# Fitting a Nanobody to an ASCH Domain

How do you grip a surface that is both greasy and charged? Our site, on an ASCH domain-containing protein from the Terrabacteria group, mixes aromatic rings with glutamates across helices, strands and loops. Covering rings releases water, but burying polar groups is costly unless they find new partners.

Here is the target: MIISERTAQFGWEDDDGRGMRIIRMIMDGSKTATCSPMFSYTEDELAEIYANKDQIVTVIDKDERPWCNIRMLDVFETPFGDPDPRLVSGEGAGEDAEKFRQDHRLEWKDWFEEQGYALTEQMMLVAEVFELVEVAE

And here is our starting nanobody: QVQLAESGGGLVQPGGSLRLSCSASGGSSVFAAMGWYRQAPGKQRELVASIITYLEETTNYADSVKGRFTISRDNVEKRVYLEMNNLKPEDTAVYYCNAFRRRAEYWGQGTQVTVSS

Predicted complex (target, then binder):
């Protein structure tokens, strides 16, 4: 597998294996999109993510170990309360936007509620939609 | 592998002041969402203050520290500060820097603050 200089990292210290679970879902085809709150990006990070459109990106774990290559099909903003169907489906919720929202309320609960920031329907997400190209040997 | 490092902790008398600092090493990241947490012995870790710099700067404080503590960010030096004034024995804890970036959460090693006569 050719390692791209463009990377997408999943996982961090003490994440309870969450990063690797996500990487495995990407590699088995069950996950074809990801998102994060727009407020969690700097301007430079936003520019970099948008530059990934139509590019090969190497998926890496918390130790920077490469696992697979994806092609970034689109990068866009979508509100949490009315999420783009490709994001909903790509995150494993099929056509069920409410399941998508409930899953992410749970995933982000500690950070938002403990810090006093509201996870509202108007909150903007940055969405990345992609397809698997190659798995590392 | 981003690592956060805290500094500025120590022993201080009640009513005193300290300034905590947090910086990132490794990687290259500026973080848009950062915060300070603390944990006293036998207690759960709790939020002290947070700062988000998306669109405009937004800060949040625990009720127990409002008016005494100030969180701020230096975009040039890539540091987050916690100014702690009028310290009380109840503020004694290990203080941790935290950052939220996209899909990941990062924690520092902690710095001890002890407020004692």
């Amino acid at each position: 597998m050719i390692i791209s200089e463009r990377t997408a990292q999943f996982g961090w210290e003490d994440d309870d294996g969450r990063g690797m679970r996500i990487i495995r879902m990407i590699m088995d085809g069950s996950k074809t999109a990801t998102c994060s709150p727009m407020f969690s990006y700097t301007e430079d990070e936003l520019a970099e993510i948008y530059a990934n459109k139509d590019q090969i990106v190497t998926v890496i774990d918390k130790d920077e170990r490469p696992w697979c290559n994806i092609r970034m099909l689109d990068v866009f903003e979508t509100p949490f309360g009315d999420p783009d169907p490709r994001l909903v489906s790509g995150e494993g919720a099929g056509e069920d936007a409410e399941k998508f929202r409930q899953d992410h309320r749970l995933e982000w609960k500690d950070w938002f509620e403990e810090q006093g920031y509201a996870l509202t329907e108007q909150m903007m997400l940055v969405a990345e939609v992609f397809e698997l190209v190659e798995v590392a040997e | 592998q981003v690592q956060l490092a805290e500094s500025g902790g120590g022993l201080v008398q009640p009513g005193g002041s300290l300034r905590l600092s947090c910086s990132a090493s490794g990687g290259s990241s500026v973080f848009a969402a950062m915060g300070w947490y603390r944990q006293a012995p036998g207690k759960q870790r709790e939020l002290v203050a947070s700062i988000i710099t998306y669109l405009e700067e937004t800060t949040n404080y625990a009720d127990s520290v409002k008016g005494r503590f100030t969180i701020s960010r230096d975009n040039v030096e890539k540091r987050v500060y916690l100014e702690m004034n009028n310290l009380k024995p109840e503020d004694t804890a290990v203080y941790y820097c935290n950052a939220f970036r996209r899909r990941a959460e990062y924690w520092g090693q902690g710095t001890q603050v002890t407020v004692s006569s």

Structures and binding changes alike are computed by a model, not measured. Residues are numbered sequentially along each chain, without an antibody scheme. Every mutation is in the binder, and each variant is built on the baseline, our best design so far.

## 1. Polar and aromatic swaps

We begin with Thr59→Asp/Phe100→Asn/Glu105→Tyr, the first in CDR2 and the others in CDR3. The starting design has no reliable pose, so we cannot say what the old residues touch.

Judged against the baseline, these mutations confer diminished predicted binding. The variant is equally hard to place, leaving no contacts to explain why.

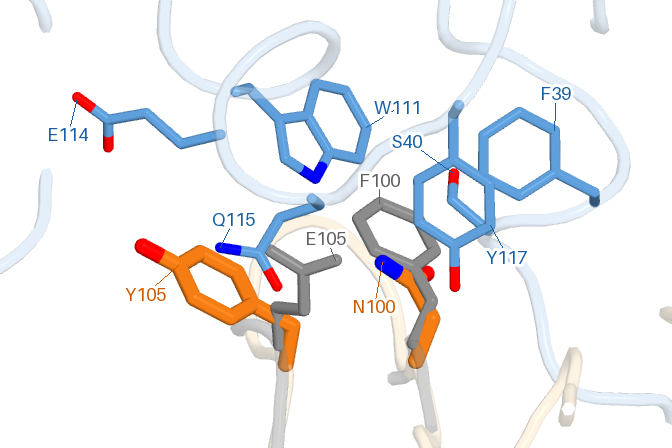
Phe100→Asn/Glu105→Tyr near target Phe39, Trp111 and Glu114, with the old binder laid onto the new pose; old side chains are gray, new ones orange and target residues blue. Only one of the repeated predictions is pictured each time, with dashes for its possible hydrogen bonds; some don't hold up in repeat predictions, and the text doesn't count them.

## 2. CDR1 and CDR3

Next comes Val30→Leu/Arg103→Gly, again with no known contacts for the old residues.

This variant is predicted to bind far more strongly, and it becomes our baseline. A credible pose appears: Leu30 grazes the target's Thr42, and the backbone of Gly103 hydrogen-bonds to the target's Ser40. Shedding a long side chain may let CDR3 approach closely, though we cannot separate the two mutations.

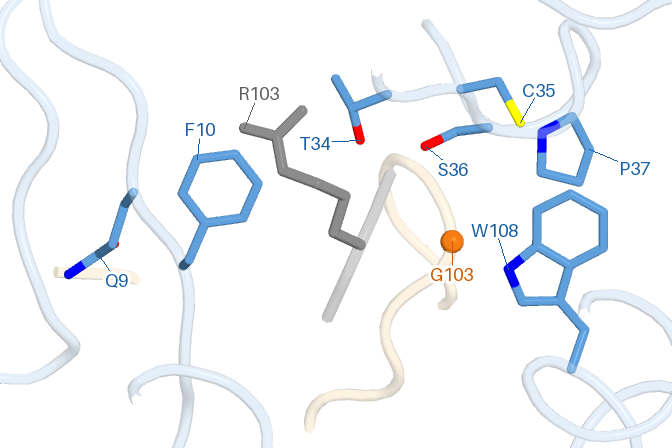
Arg103→Gly near target Ser36, Pro37 and Trp108.

## 3. Around a target glutamate

Consider Phe31→Leu/Arg101→Lys. In CDR1, Phe31 brushes the target's Thr42 and Glu45; in CDR3, Arg101 lies against that glutamate and forms a salt bridge.

As modelled, the pair likely makes a much looser binder, with no dependable pose. Lysine keeps the charge but may be a poor substitute for arginine's flat, multi-pronged head.

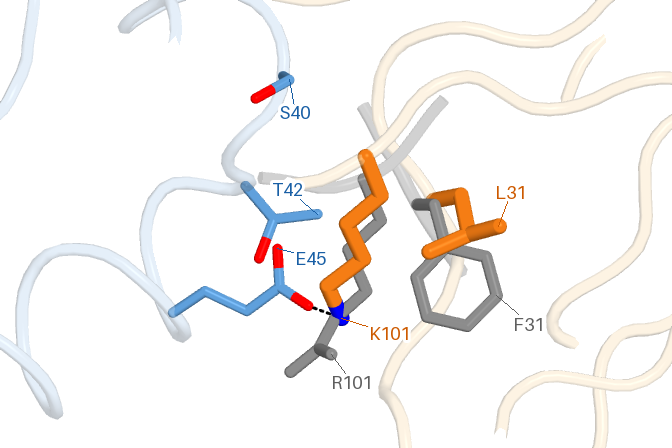
Phe31→Leu/Arg101→Lys beside target Ser40, Thr42 and Glu45.

## 4. Two hydroxyls in CDR2

Now take Ser50→Asp/Tyr54→Asn. Ser50 hydrogen-bonds to the target's Gln115, while Tyr54 rests on its Met38 and Phe39.

In silico, this should lower affinity sharply, and the model cannot place the binder. Burying a new charge while removing a ring could be too costly.

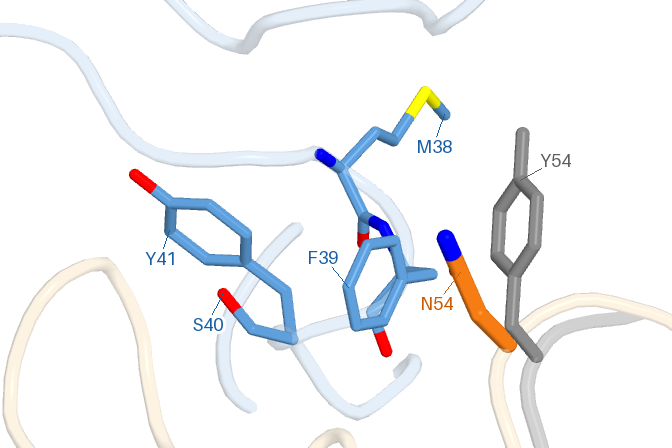
Tyr54→Asn near target Met38 and Phe39, with the variant laid onto the earlier pose.

## 5. Two prolines

Ala32→Pro/Gly103→Pro alters CDR1, where Ala32 nestles against target Ser40, Tyr41 and Thr42, and CDR3, where the Gly103 backbone bonds to that same serine.

Against the baseline, the prolines confer greatly diminished predicted binding, and the pose becomes uncertain. Proline restricts the backbone and lacks an amide hydrogen, which may disrupt either close approach.

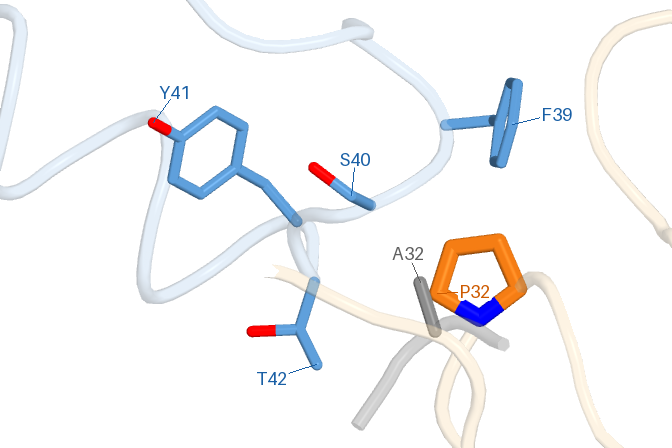
Ala32→Pro beside target Ser40, Tyr41 and Thr42.

## 6. Two tryptophans

With Tyr54→Trp/Glu105→Trp, we enlarge the ring on target Met38 and Phe39. We also replace a CDR3 glutamate that touches target Trp111 but sits near the like charges of Asp110 and Glu114.

We expect much weaker binding than the baseline. Trp105 still meets target Trp111, but Trp54 keeps only Phe39, and the binder's Ala32 loses its packing. The added bulk may lever CDR1 away.

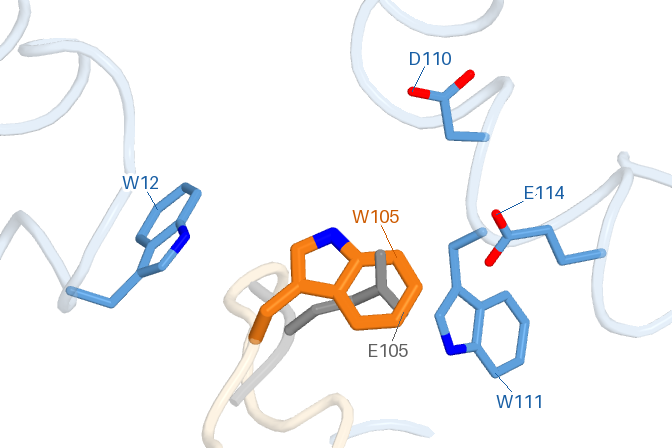
Glu105→Trp near target Asp110, Trp111 and Glu114.

## 7. Along CDR3

Gly103→Leu/Tyr106→Asp changes the glycine bonded to target Ser40 and a tyrosine leaning on target Trp12.

This is expected to loosen binding greatly, and no trustworthy pose remains. Leucine may crowd the backbone contact, while aspartate offers little to a tryptophan's face.

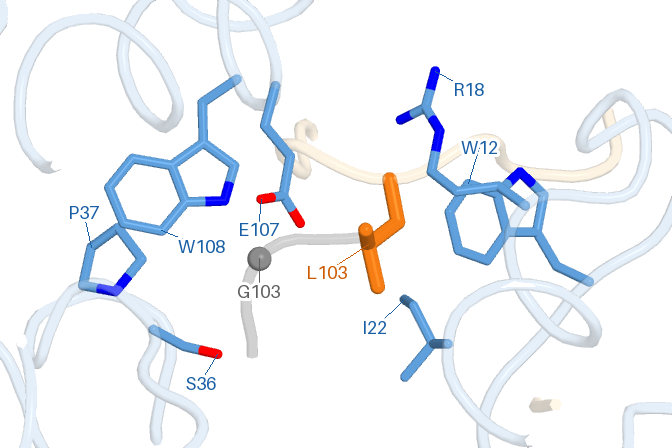
Gly103→Leu near target Trp12, Ser36 and Trp108, with the variant laid onto the earlier pose.

## 8. CDR2 and the base of CDR3

Tyr54→Phe/Asn98→Glu removes a hydroxyl from the ring on target Met38 and Phe39, and replaces an asparagine that just reaches target Trp111.

In silico, this should raise affinity, so we carry both forward. Phe54 keeps both packing partners, and Glu98 hydrogen-bonds to target Trp111. Glutamate's longer reach plausibly suits the indole NH, though the more hydrophobic ring may also contribute.

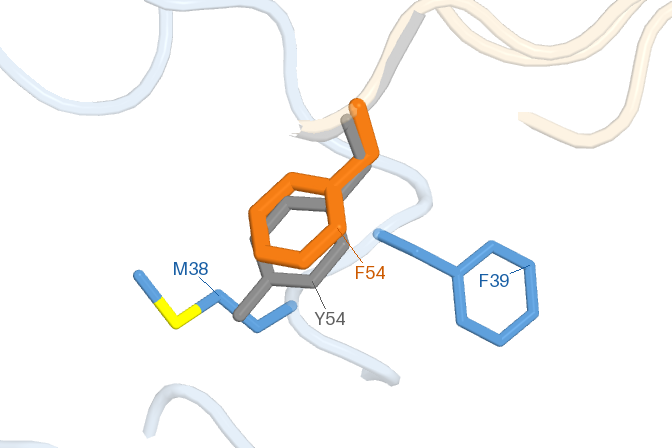
Tyr54→Phe against target Met38 and Phe39.

## 9. Exchanging polarity

In Phe54→Asn/Glu105→Leu, the ring on target Met38 and Phe39 turns polar, while the glutamate touching target Trp111, near two acids, turns hydrophobic.

Judged against the baseline, this confers diminished predicted binding. Asn54 hydrogen-bonds to the backbone of target Met38 and Phe39 and still touches the latter. Leu105, Ala33 and Glu98 of the binder pack against Trp111, but Ile52 loses that contact and Glu98 its hydrogen bond. The new contacts apparently do not repay the losses.

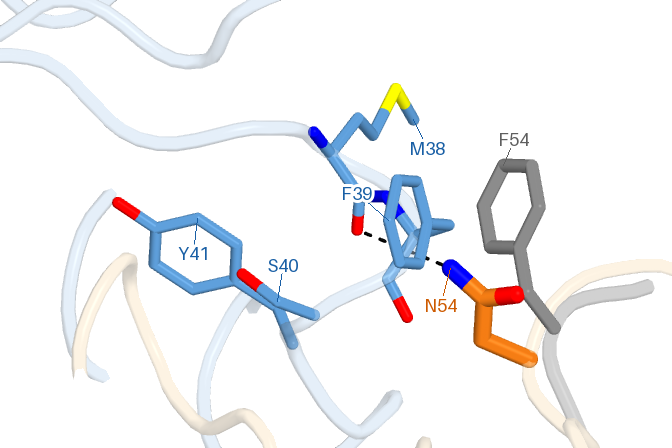
Phe54→Asn beside target Met38 and Phe39.

## 10. One larger, one smaller

Ala32→Leu/Phe100→Val enlarges the alanine against target Ser40, Tyr41 and Thr42. It also shrinks a CDR3 ring lying among target Pro37, Phe39, Ser40 and Trp111.

The variant is expected to bind far more weakly, and it has no convincing pose. We may be overfilling one space while emptying another.

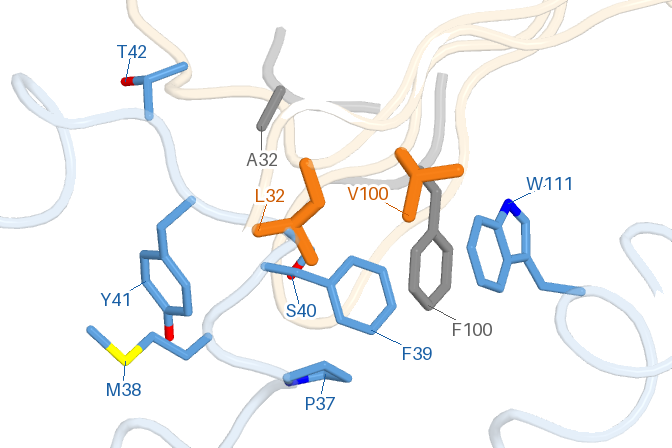
Ala32→Leu/Phe100→Val near target Phe39, Ser40 and Trp111, with the variant laid onto the earlier pose.

## 11. Relocating a ring

Phe54→Ile/Glu98→Trp removes the ring on target Met38 and Phe39 and puts one where glutamate bonds to target Trp111.

The predicted result is a much looser binder, which the model cannot position reliably. Tryptophan cannot replace glutamate as an acceptor, and branched isoleucine may fit worse than a flat ring.

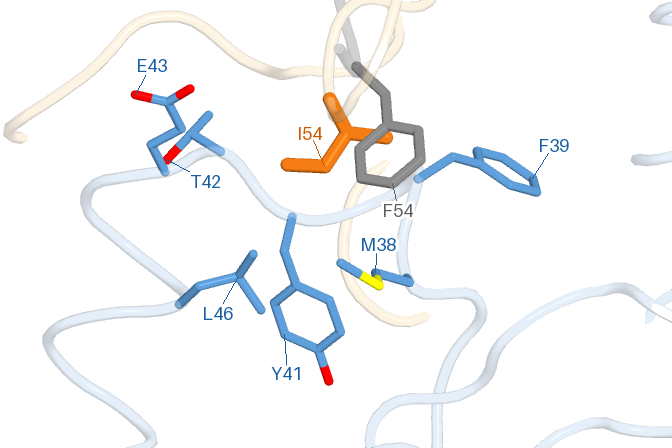
Phe54→Ile near target Met38, Phe39 and Tyr41.

## 12. Neighboring alanines

In CDR1 we try Ala32→Met/Ala33→Gly. Ala32 sits against target Ser40 through Thr42, and Ala33 skims target Trp111.

Computed affinity should fall steeply, and the pose is no longer secure. Methionine may be too long for this space, and glycine may slacken the loop.

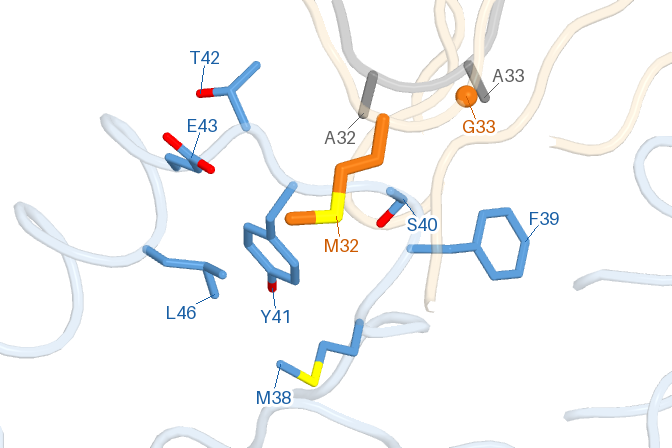
Ala32→Met/Ala33→Gly near target Ser40, Tyr41 and Thr42.

## 13. Three consecutive CDR3 residues

Phe100→Leu/Arg101→Leu/Arg102→Lys changes the ring between target Phe39 and Trp111 and the salt bridge to target Glu45. Arg102, meanwhile, hydrogen-bonds to the target's backbone at Ser36 and Ser40, lies against Tyr41 and Ile49, and pairs with Glu128.

Relative to the baseline, the trio confers greatly diminished predicted binding, with no clear pose. Leucine cannot form a salt bridge, and lysine probably cannot serve so many partners, but we cannot apportion the loss.

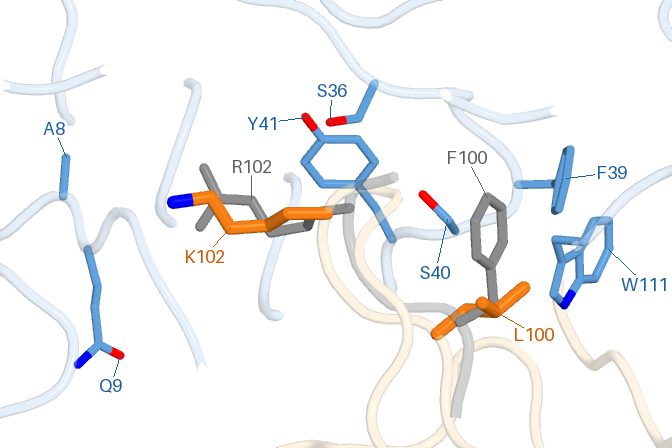
Phe100→Leu/Arg102→Lys near target Ser36, Ser40 and Trp111, with the variant laid onto the earlier pose.

## 14. Beside a target tryptophan

Ala104→Leu/Tyr106→Trp enlarges two CDR3 residues that both rest on target Trp12.

This variant is predicted to bind more weakly than the baseline. Both residues still meet Trp12, and the binder's Phe100 gains target Phe112, so the contacts do not explain the decline.

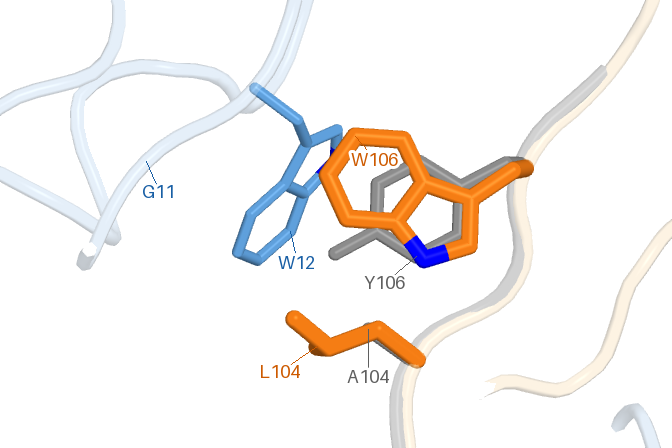
Ala104→Leu/Tyr106→Trp beside target Gly11 and Trp12.

## 15. All three loops

Now consider Phe31→Pro/Leu55→Arg/Glu105→Asp. Phe31 lightly touches target Thr42 and Glu45, and Leu55 in CDR2 has no consistent partner. Glu105 lies on target Trp111, near Asp110 and Glu114.

As modelled, these together likely make a tighter binder, our new baseline. Pro31 grazes target Thr42, and Arg55 remains unpartnered. Asp105 leaves Trp111 and has only Glu114 as a like-charged neighbor. The binder's Gln1 gains a backbone hydrogen bond to target Gln9, while Ala32 loses Ser40. Reduced repulsion or a stiffer CDR1 could explain the gain.

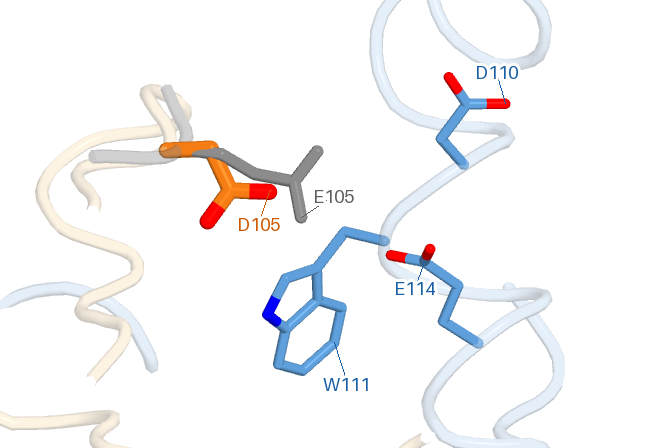
Glu105→Asp near target Asp110, Trp111 and Glu114.

## 16. An isomer and two CDR3 neighbors

Ile52→Leu/Arg102→Lys/Gly103→His reshapes a CDR2 residue against target Trp111 and Tyr117. It also replaces the arginine linking the target's backbone and Glu128, and the glycine now bonded to target Ser40 and Trp108.

In silico, affinity should drop greatly, and no firm pose emerges. Lysine may weaken the polar network, and histidine may crowd it.

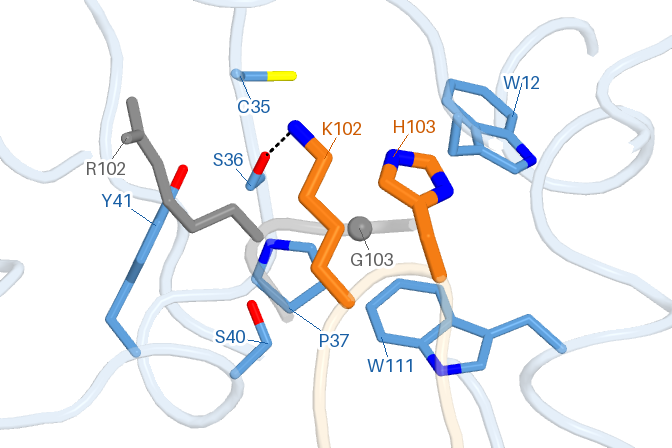
Arg102→Lys/Gly103→His near target Ser36, Ser40 and Tyr41.

## 17. A hydroxyl and a branch

Phe54→Tyr/Gly103→Val restores the hydroxyl near target Met38 and Phe39, and adds a side chain where the backbone meets target Ser40 and Trp108.

Against the baseline, this confers greatly diminished predicted binding and leaves the pose unresolved. Because Tyr54 is compatible with a pose in variant 2, valine is the likelier cause.

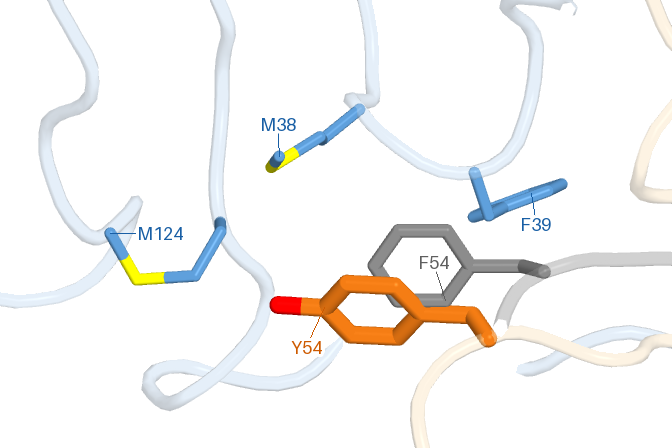
Phe54→Tyr near target Met38, Phe39 and Met124.

## 18. Two hydrogen bonds and a light touch

Leu30→Val/Ser50→Pro/Glu98→Thr shortens the leucine grazing target Thr42 and replaces the hydrogen-bond partners of target Gln115 and Trp111.

The variant is expected to bind far more weakly. Val30 still grazes Thr42, but Pro50 only brushes Gln115, and Thr98 has no lasting contact. The binder's Asn60 loses its bond to the Gln115 backbone, and Arg101 its packing on Glu45. Binder Arg45 gains a salt bridge to target Asp110, although Asp105 also nears that acid. The missing hydrogen bonds probably outweigh the gains.

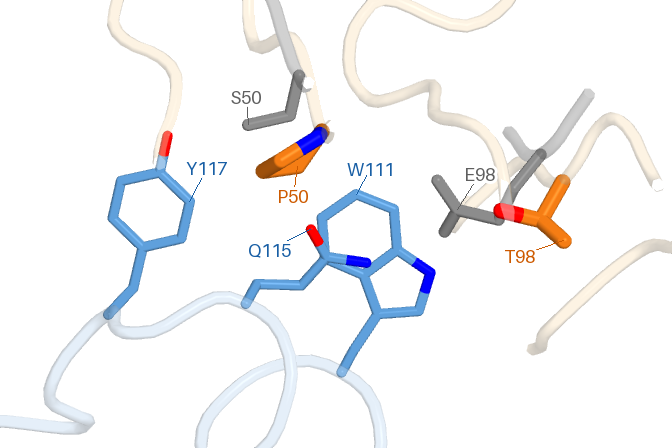
Ser50→Pro/Glu98→Thr near target Trp111, Gln115 and Tyr117.

## What this target wants

Our best design is variant 15, which also carries the mutations of variants 2 and 8: QVQLAESGGGLVQPGGSLRLSCSASGGSSLPAAMGWYRQAPGKQRELVASIITFREETTNYADSVKGRFTISRDNVEKRVYLEMNNLKPEDTAVYYCEAFRRGADYWGQGTQVTVSS

Its modelled interface is confident, and its predicted binding far exceeds that of the start.

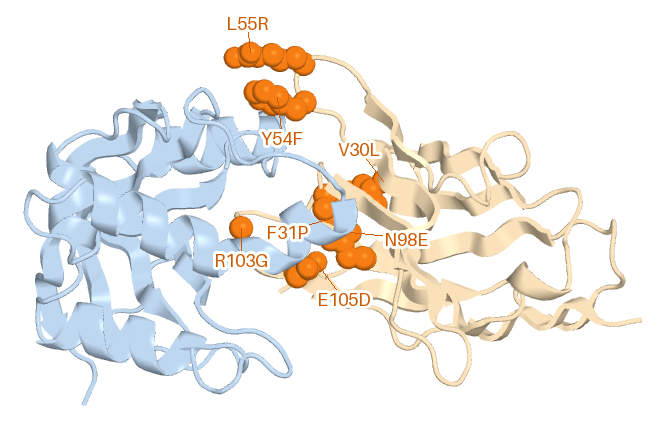
The final complex, with the target pale blue, the binder pale orange and side chains that differ from the start as orange spheres.

The predictions favor a closely fitted CDR3. The binder's Phe100 sits among the target's Pro37, Phe39, Trp108 and Trp111. Arginines at 101 and 102 answer target Glu45 and Glu128, with Arg102 also bonding to backbone. Glycine appears to suit 103, since no variant with a side chain there yields a reliable pose.

Around that core, they favor small Ala32 against target Tyr41 and Thr42, Phe54 on Met38 and Phe39, Ile52 on Trp111 and Tyr117, and Ala104 and Tyr106 on Trp12. Polar partners matter too: binder Glu98 for target Trp111; Ser50 and framework Tyr37 and Asn60 for Gln115; and framework Arg45 for Glu114.

They disfavor bulk at binder positions 32 and 103, a smaller residue at 100, lysine at 101 or 102, and the loss of those hydrogen bonds. Because mutations always come in groups here, each preference remains an inference.